Engineer: The target is a PPC domain-containing protein from Haloplanus, possibly just one domain of it. The site lies mostly on its beta strands, and the binder is a helical minibinder of 92 residues.

The target sequence: MDARELAVRAEYRVAIEDGDDWRAAIEHVADTEGVSAAWFSGTGTVRDADVWHYDPTADEHRAVRFDEPLTVATCVGDVSVDDGDAVARPYAVLTRPSGQAVGGYLNAATAVEGTIQLRSFEEGTNQS

The starting design: SDEEENQILLANLIDFAQHRIENIEKLMEKFKDSDDELDQEIYRLAQEERQILEEILEEARENGDIQYIIAKMQEFAATREALADYLARRSH

This is the structural model for those sequences.
Amino acid sequence: MDARELAVRAEYRVAIEDGDDWRAAIEHVADTEGVSAAWFSGTGTVRDADVWHYDPTADEHRAVRFDEPLTVATCVGDVSVDDGDAVARPYAVLTRPSGQAVGGYLNAATAVEGTIQLRSFEEGTNQS
Amino acid sequence: SDEEENQILLANLIDFAQHRIENIEKLMEKFKDSDDELDQEIYRLAQEERQILEEILEEARENGDIQYIIAKMQEFAATREALADYLARRSH
Repeated sequence: MDARELAVRAEYRVAIEDGDDWRAAIEHVADTEGVSAAWFSGTGTVRDADVWHYDPTADEHRAVRFDEPLTVATCVGDVSVDDGDAVARPYAVLTRPSGQAVGGYLNAATAVEGTIQLRSFEEGTNQS
Repeated sequence: SDEEENQILLANLIDFAQHRIENIEKLMEKFKDSDDELDQEIYRLAQEERQILEEILEEARENGDIQYIIAKMQEFAATREALADYLARRSH
């Protein structure tokens, strides 16, 4: 079997710095690097998290804010383009020191620190 | 309350898993009958991803063991990484 060297098409390690917005930091890297479709995952610590969810029973979106620091135990999501701008959709499980978990769509959060691995993913795409 | 926050998280995880299953099923359909070796690997990895998502969905519905779900989400992320590598190889 021939082994082929596989060049990583697009892989980025995003360091989210103290004071950055979690979602905006991911979008900024995607915009800067010209990424139109990607998958990302990561961990970190945030404060002032704004978590959104859709309540199908009430047919409405609800927002819950958490003023306390929370650990981003896991964050997964994708990047796509909306009207020429990168849009990140991070989904996170956030934990308190007790181990209690909260989470959902992480619309906004002030990072204490974070590390995101972002890769291009060409799901059903006609891109070059 | 803590109980309400937990139920919101589990509902969000169910919604997440359902939407990701729909997406991966579209990818599976694209590659399911190909004779190409790379396409067959893409299909296999997509099946693995779907299975992981089903395990998240089932756990969120039945037991709600958050540590189990966190571990499964990490497996999901690793599978997406592998799938992305194969899709990049196919594109080039």

How do the two meet?

Analyst: Every structure and every change in binding described here is a prediction, with no measurement behind it. From the binder's first helix, E5 forms a salt bridge with target R96, L9 lies along target A101 to G103, and F16 rests on target V76 and Y91. The third helix runs from target A101 past T74 and V93 to W39, R119 and F121.

Engineer: The first candidate is F16L, replacing that ring on target V76 and Y91. What happens?

Analyst: It ranks far lower than the starting design, and no reliable pose emerges. Leucine is still hydrophobic, so the likely loss is the reach and flat face of the ring. F16 stays.

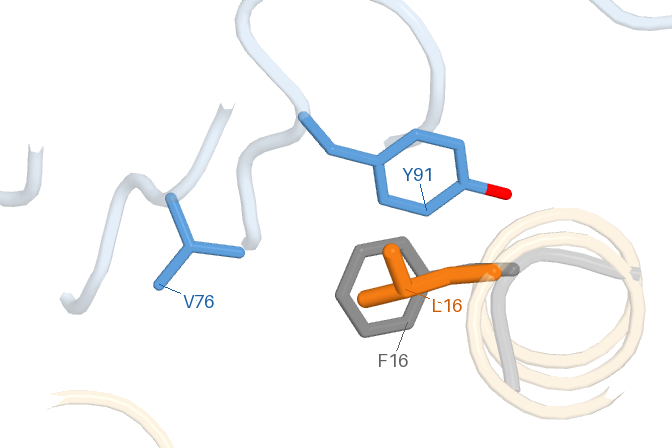
F16L laid onto the earlier pose near target V76 and Y91, with the old side chain gray, the new one orange and target residues blue. Dashes in these pictures mark polar contacts in a single prediction; the text counts only contacts that most of the models share.

Engineer: Q74, in the third helix, only grazes target A73 and T74. What about Q74Y?

Analyst: The predicted effect is negative, and the binder cannot be placed with confidence. A rigid ring may not fit where flexible glutamine does, so the edit is dropped.

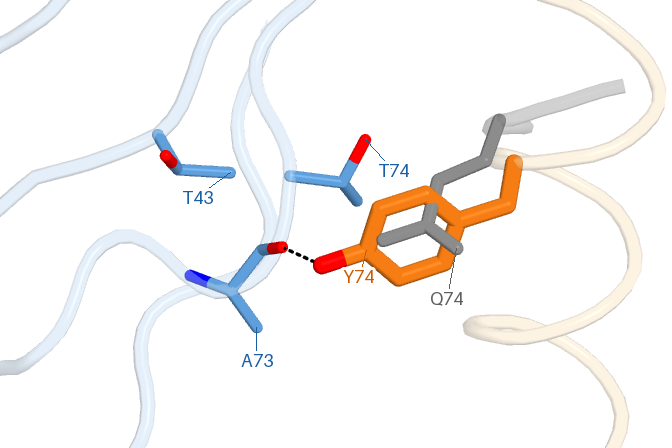
Q74Y beside target T43, A73 and T74.

Engineer: L27V shortens a first-helix residue that brushes target E123. How does it compare?

Analyst: It ranks about the same and is not kept. Valine has no lasting target contact, the pose shifts, and binder E81 stops packing against target R119. Those contacts seem to matter little here.

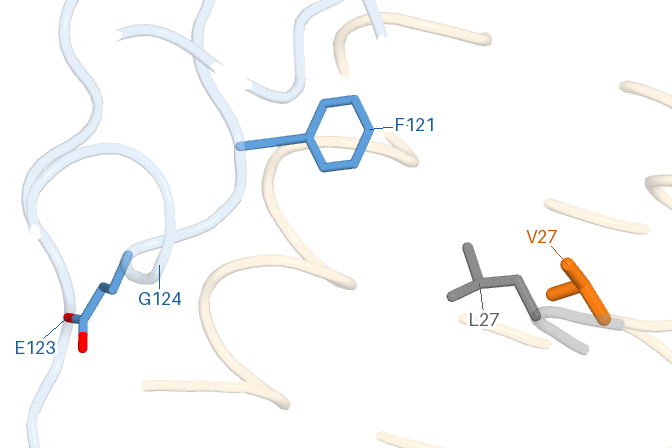
L27V with target F121, E123 and G124.

Engineer: Further along that helix, K30 has no consistent contact with the target. What does K30M do?

Analyst: It is predicted to strengthen binding greatly, giving a new best design so far. Methionine finds no regular partner on the target either, but binder L83 now rests against target W39. Replacing a charge with a nonpolar chain may help the helices settle together, though the contacts do not establish that.

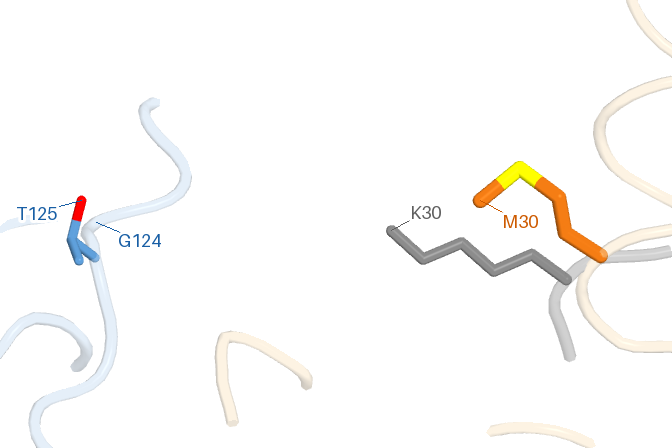
K30M with target G124 and T125.

Engineer: With M30 carried forward, L83F enlarges that third-helix leucine on target W39. And the result?

Analyst: It underperforms badly in silico, with no dependable pose. Aromatic rings often pair well with tryptophan, but this space may be too tight for one. L83 is retained.

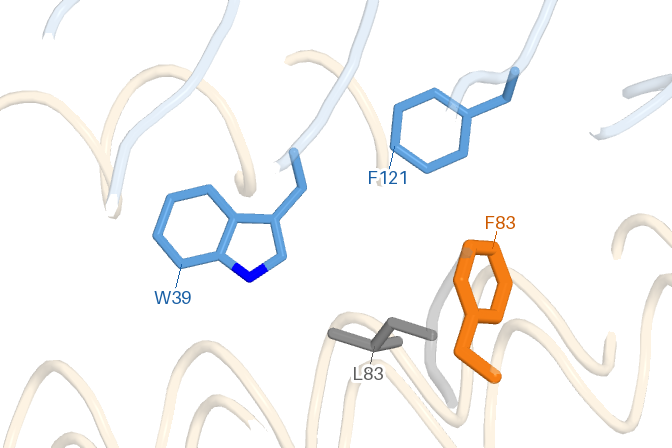
L83F near target W39 and F121.

Engineer: Binder E5 touches target F66 and V102, pairs with R96 and hydrogen-bonds to Q100. How does E5I fare?

Analyst: It ranks lower, so E5 stays. Isoleucine lies against target F66, Q100 and V102, but its side chain can make neither polar bond. Binder D2 takes up a salt bridge with target R96, apparently without compensating, while binder D85 loses one with target R9.

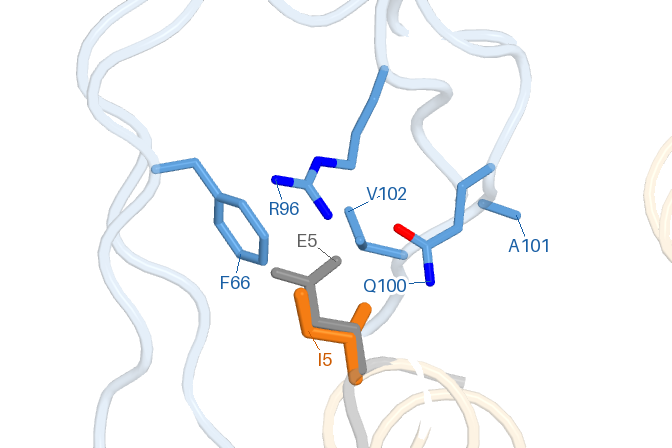
E5I among target F66, R96, Q100 and V102.

Engineer: S91 sits in the binder's tail, just within reach of target E122. What comes of S91Y?

Analyst: The predicted effect is strongly negative, and the edit is discarded. Tyrosine reaches target L6, while distant binder D2 loses a backbone hydrogen bond to target Q100. The bulky ring may disturb how the binder sits, but these changes hardly explain so large a drop.

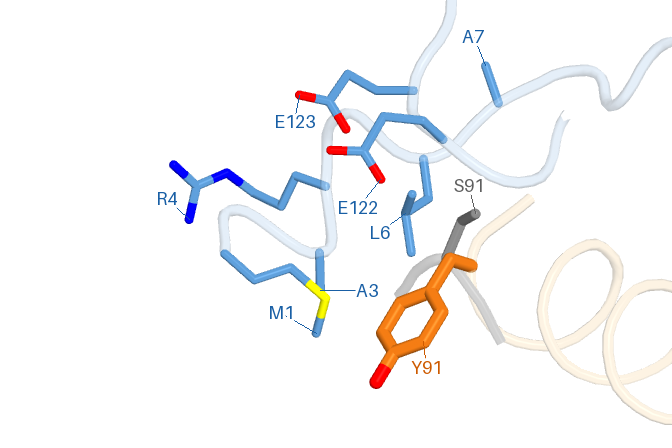
S91Y near target L6, A7 and E122.

Engineer: R89K/S91N changes that serine again, along with a third-helix arginine that has no stable target contact. Where does it land?

Analyst: About level with the best design so far, so neither edit is adopted. N91 hydrogen-bonds to the backbone of target L6 and touches A7, while K89 stays free. Other contacts form with target A3 and V8, but binder D85 loses its salt bridge to target R9, so gains and losses may cancel.

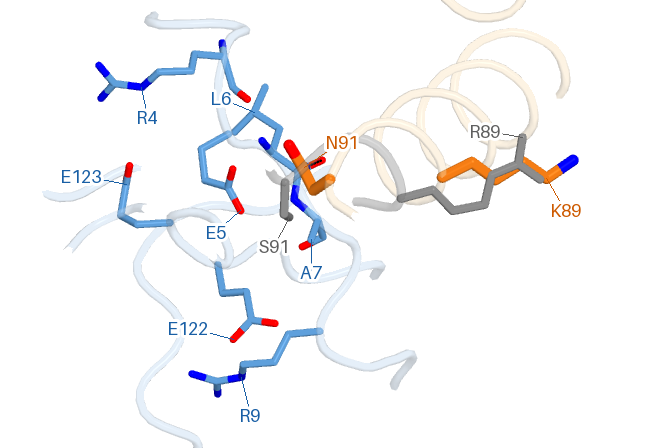
R89K/S91N with target L6, A7, R9 and E122.

Engineer: And R89K alone, changing only that unengaged arginine?

Analyst: The predicted effect is neutral again, and R89 stays. Lysine keeps the charge and remains off the target. The bridge from binder D85 to target R9 disappears here too, which suggests it is dispensable even without N91.

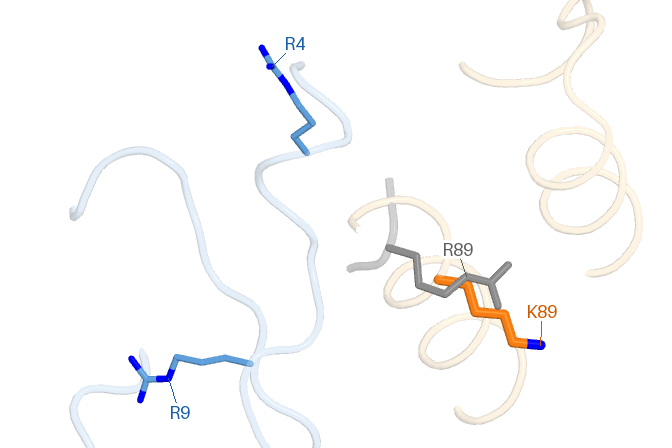
R89K with target R4 and R9.

Engineer: L9K/A77F alters the leucine on target A101, V102 and G103, plus a third-helix alanine that skims target S41 and V76. What is predicted?

Analyst: Binding is predicted to weaken sharply, with no trustworthy pose, and both edits are dropped. Lysine may bury a charge on a nonpolar patch, or phenylalanine may crowd the sheet. This candidate cannot separate the two.

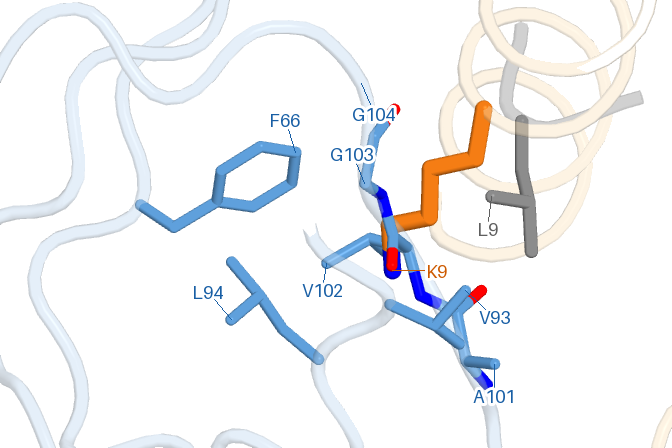
L9K laid onto the earlier pose near target V93, A101, V102 and G103.

Engineer: E5L/F76L replaces the glutamate that bonds to target R96 and Q100, and a third-helix ring on target V76. How does that go?

Analyst: It underperforms in silico and is set aside. Binder L5 still touches target F66 and V102 but lacks the polar bonds, and L76 loses steady contact with the target. That fits E5I in suggesting a need for glutamate, although the lost ring could also contribute.

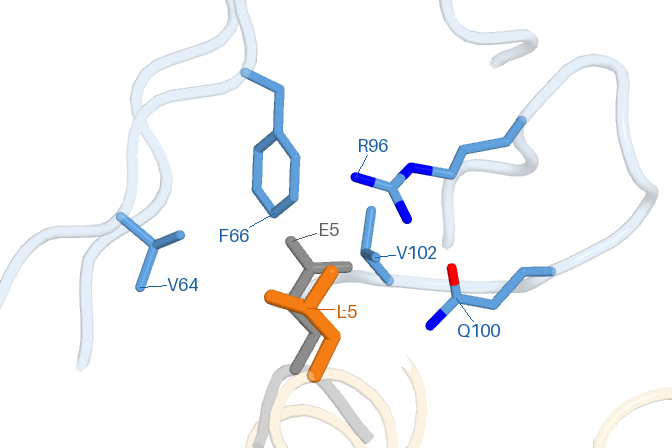
E5L among target F66, R96, Q100 and V102.

Engineer: In L9F/A84L, the leucine being replaced lies on target A101 to G103, and the third-helix alanine on target W39 and F121. What follows?

Analyst: It ranks higher and becomes the best design so far. F9 keeps the old contacts and adds target V93, and L84 likewise adds target R119. The pose shifts: binder L13 settles against target Y91, and binder R20 trades its salt bridge with target D78 for packing against W39. Fuller nonpolar coverage probably helps, but neither edit can be credited alone.

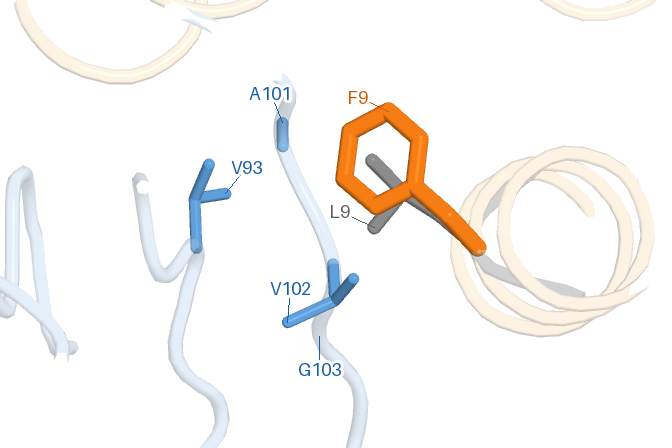
L9F with target V93, A101, V102 and G103.

Engineer: Building on F9 and L84, Y86E changes a third-helix tyrosine with no sustained target contact. Does it matter?

Analyst: The predicted effect is positive, so E86 joins the best design so far. It does not engage the target either, though binder F16 gains contact with target Y105. Glutamate may suit a solvent-facing spot better, but no direct contact accounts for the gain.

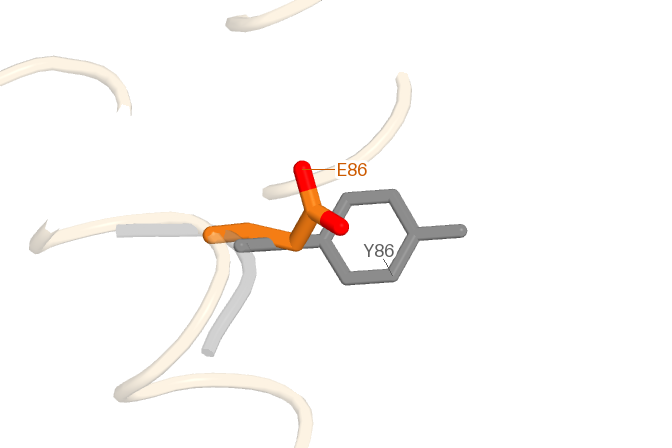
Y86E, with no target residue close enough to draw.

Engineer: E37, in the second helix, also sits away from the target. What about E37P?

Analyst: The ranking is essentially unchanged, and E37 is kept. Proline makes no target contact, and binder I8 loses touch with target V64. Proline often disrupts helices, but this position seems to tolerate it.

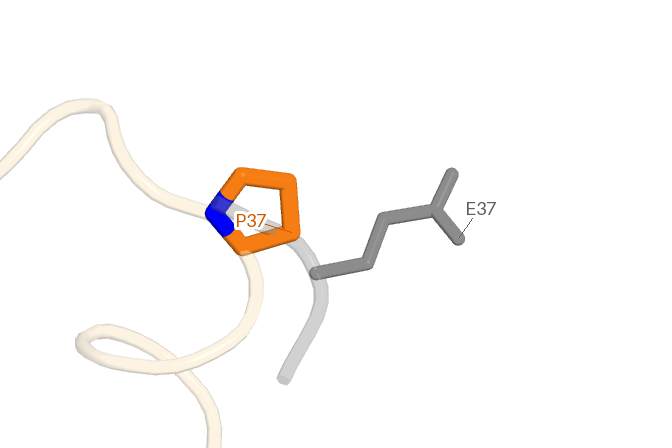
E37P, with no target residue within drawing distance.

Engineer: Next is L13E/I70V. First-helix L13 lies against target Y91 and shares a backbone hydrogen bond with it, while third-helix I70 rests on target V93.

Analyst: This pair ranks far lower, yields no convincing pose and is rejected. A new charge in a packed region could be responsible, as could the shorter side chain at 70. The pair alone does not say which.

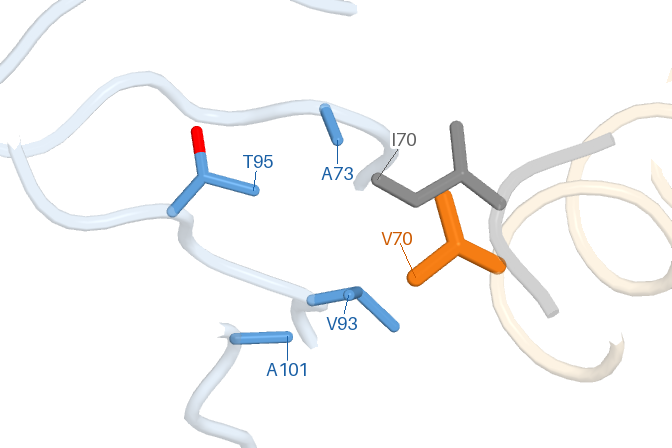
I70V, from the paired edit, near target A73, V93, T95 and A101.

Engineer: For A77Y/H92V, the alanine lightly touches target V76, and the terminal histidine has no fixed partner. How does it do?

Analyst: It is predicted to weaken binding and is not carried forward. Y77 meets target W39, F40, S41 and V76, while V92 just brushes target L6 and A7. However, binder M73 loses target V93, and binder L84 loses target R119. The ring may gain its contacts at the expense of existing packing, although its effect is not isolated.

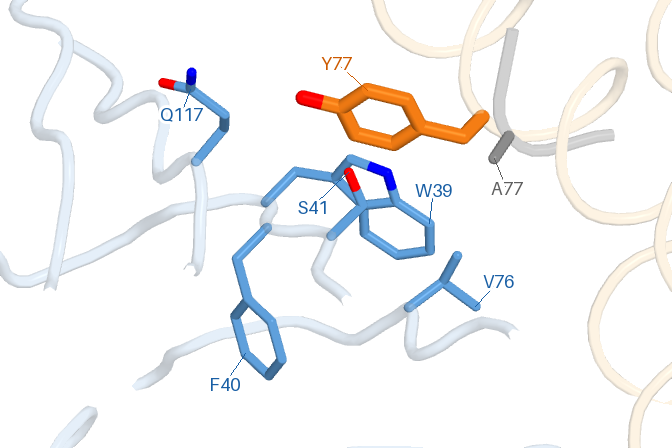
A77Y among target W39, F40, S41 and V76.

Engineer: What does L13E do by itself, replacing the leucine against target Y91?

Analyst: It underperforms by a wide margin in silico, so L13 stays. Glutamate still touches target Y91 and hydrogen-bonds to it, but binder E5 loses target F66, I8 loses target V64, and N12 loses its bond to the backbone of target W52. One hydrogen bond probably cannot repay the cost of partly burying a charge. This edit could suffice to explain the drop with L13E/I70V.

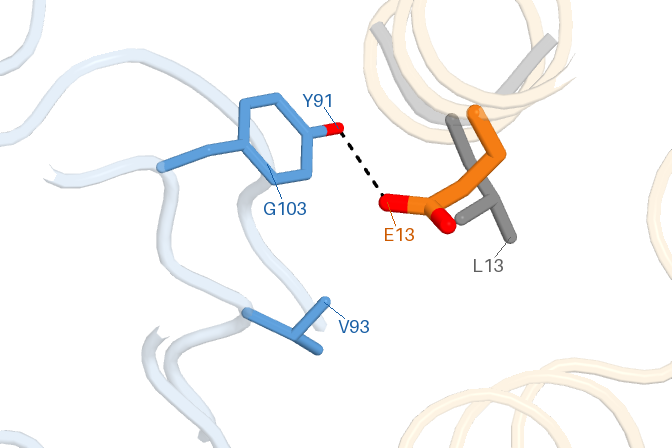
L13E with target Y91, V93 and G103.

Engineer: I8E also puts glutamate in the first helix, where isoleucine contacts target H53 and V64. What is the outcome?

Analyst: Predicted binding is about the same, and I8 remains. Glutamate keeps contact with target H53 and forms a salt bridge with target R62, which may offset the lost packing on V64. Unlike at position 13, the charge finds an opposite partner.

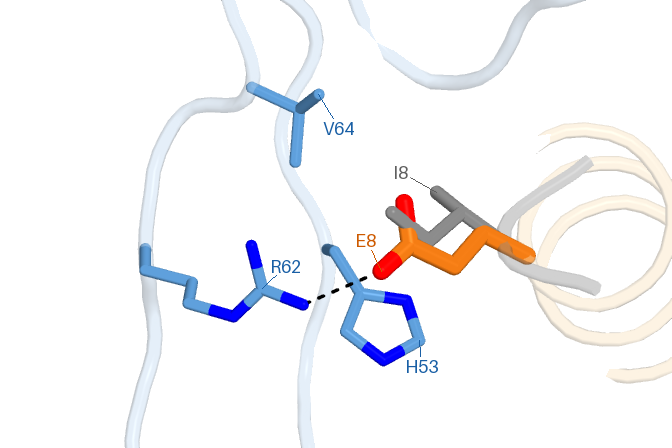
I8E beside target H53, R62 and V64.

Engineer: And I70V alone, trimming the isoleucine on target V93?

Analyst: It ranks about level and is not adopted. Valine only skims target A73, V93, T95 and A101, so close packing here seems optional. That points to L13E as the main cause of the pair's drop.

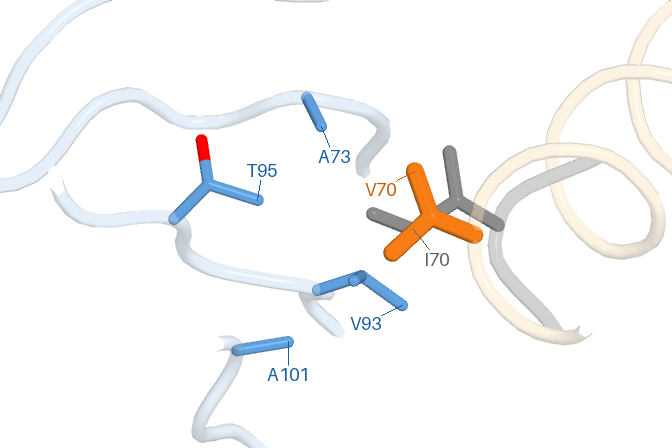
I70V with target A73, V93, T95 and A101.

Engineer: Which design is best overall?

Analyst: The one carrying L9F/K30M/A84L/Y86E. It ranks far higher than the start, and its interface is predicted with confidence.

Its sequence: SDEEENQIFLANLIDFAQHRIENIEKLMEMFKDSDDELDQEIYRLAQEERQILEEILEEARENGDIQYIIAKMQEFAATREALLDELARRSH

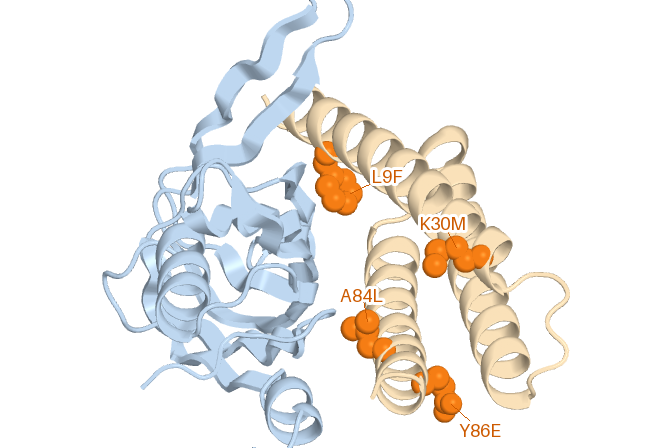
The whole final complex, with the target pale blue, the binder pale orange and side chains that differ from the start as orange spheres.

Engineer: So what does this target want from a binder?

Analyst: The predictions favor two helices laying well-fitted nonpolar side chains across its strands. On the first, that means an aromatic F16 against target V76, Y91 and Y105, an uncharged L13 against target Y91, and a large hydrophobe at 9 over target V93 and A101 to G103. On the third, M73 covers target T74, Y91 and V93, while F76, R80 and L84 gather around target W39. The support for F9 and L84 comes only as a pair.

Polar contacts complete the modelled interface. Binder E5 pairs with target R96, binder N12 bonds to the target backbone at W52 and G103, and binder E81 and D85 pair with target R119. Away from direct contact, methionine at 30 and glutamate at 86 are favored for uncertain reasons, while glutamate at 8 and valine at 70 are tolerated at the interface.

The predictions argue against shrinking the binder's F16, putting an acid at 13, making 5 hydrophobic, or placing aromatic rings at 74, 83 and 91. Lysine at 9 and rings at 77 are also suspect, though seen only in paired edits. Added bulk appears worthwhile only where the surrounding packing can accommodate it.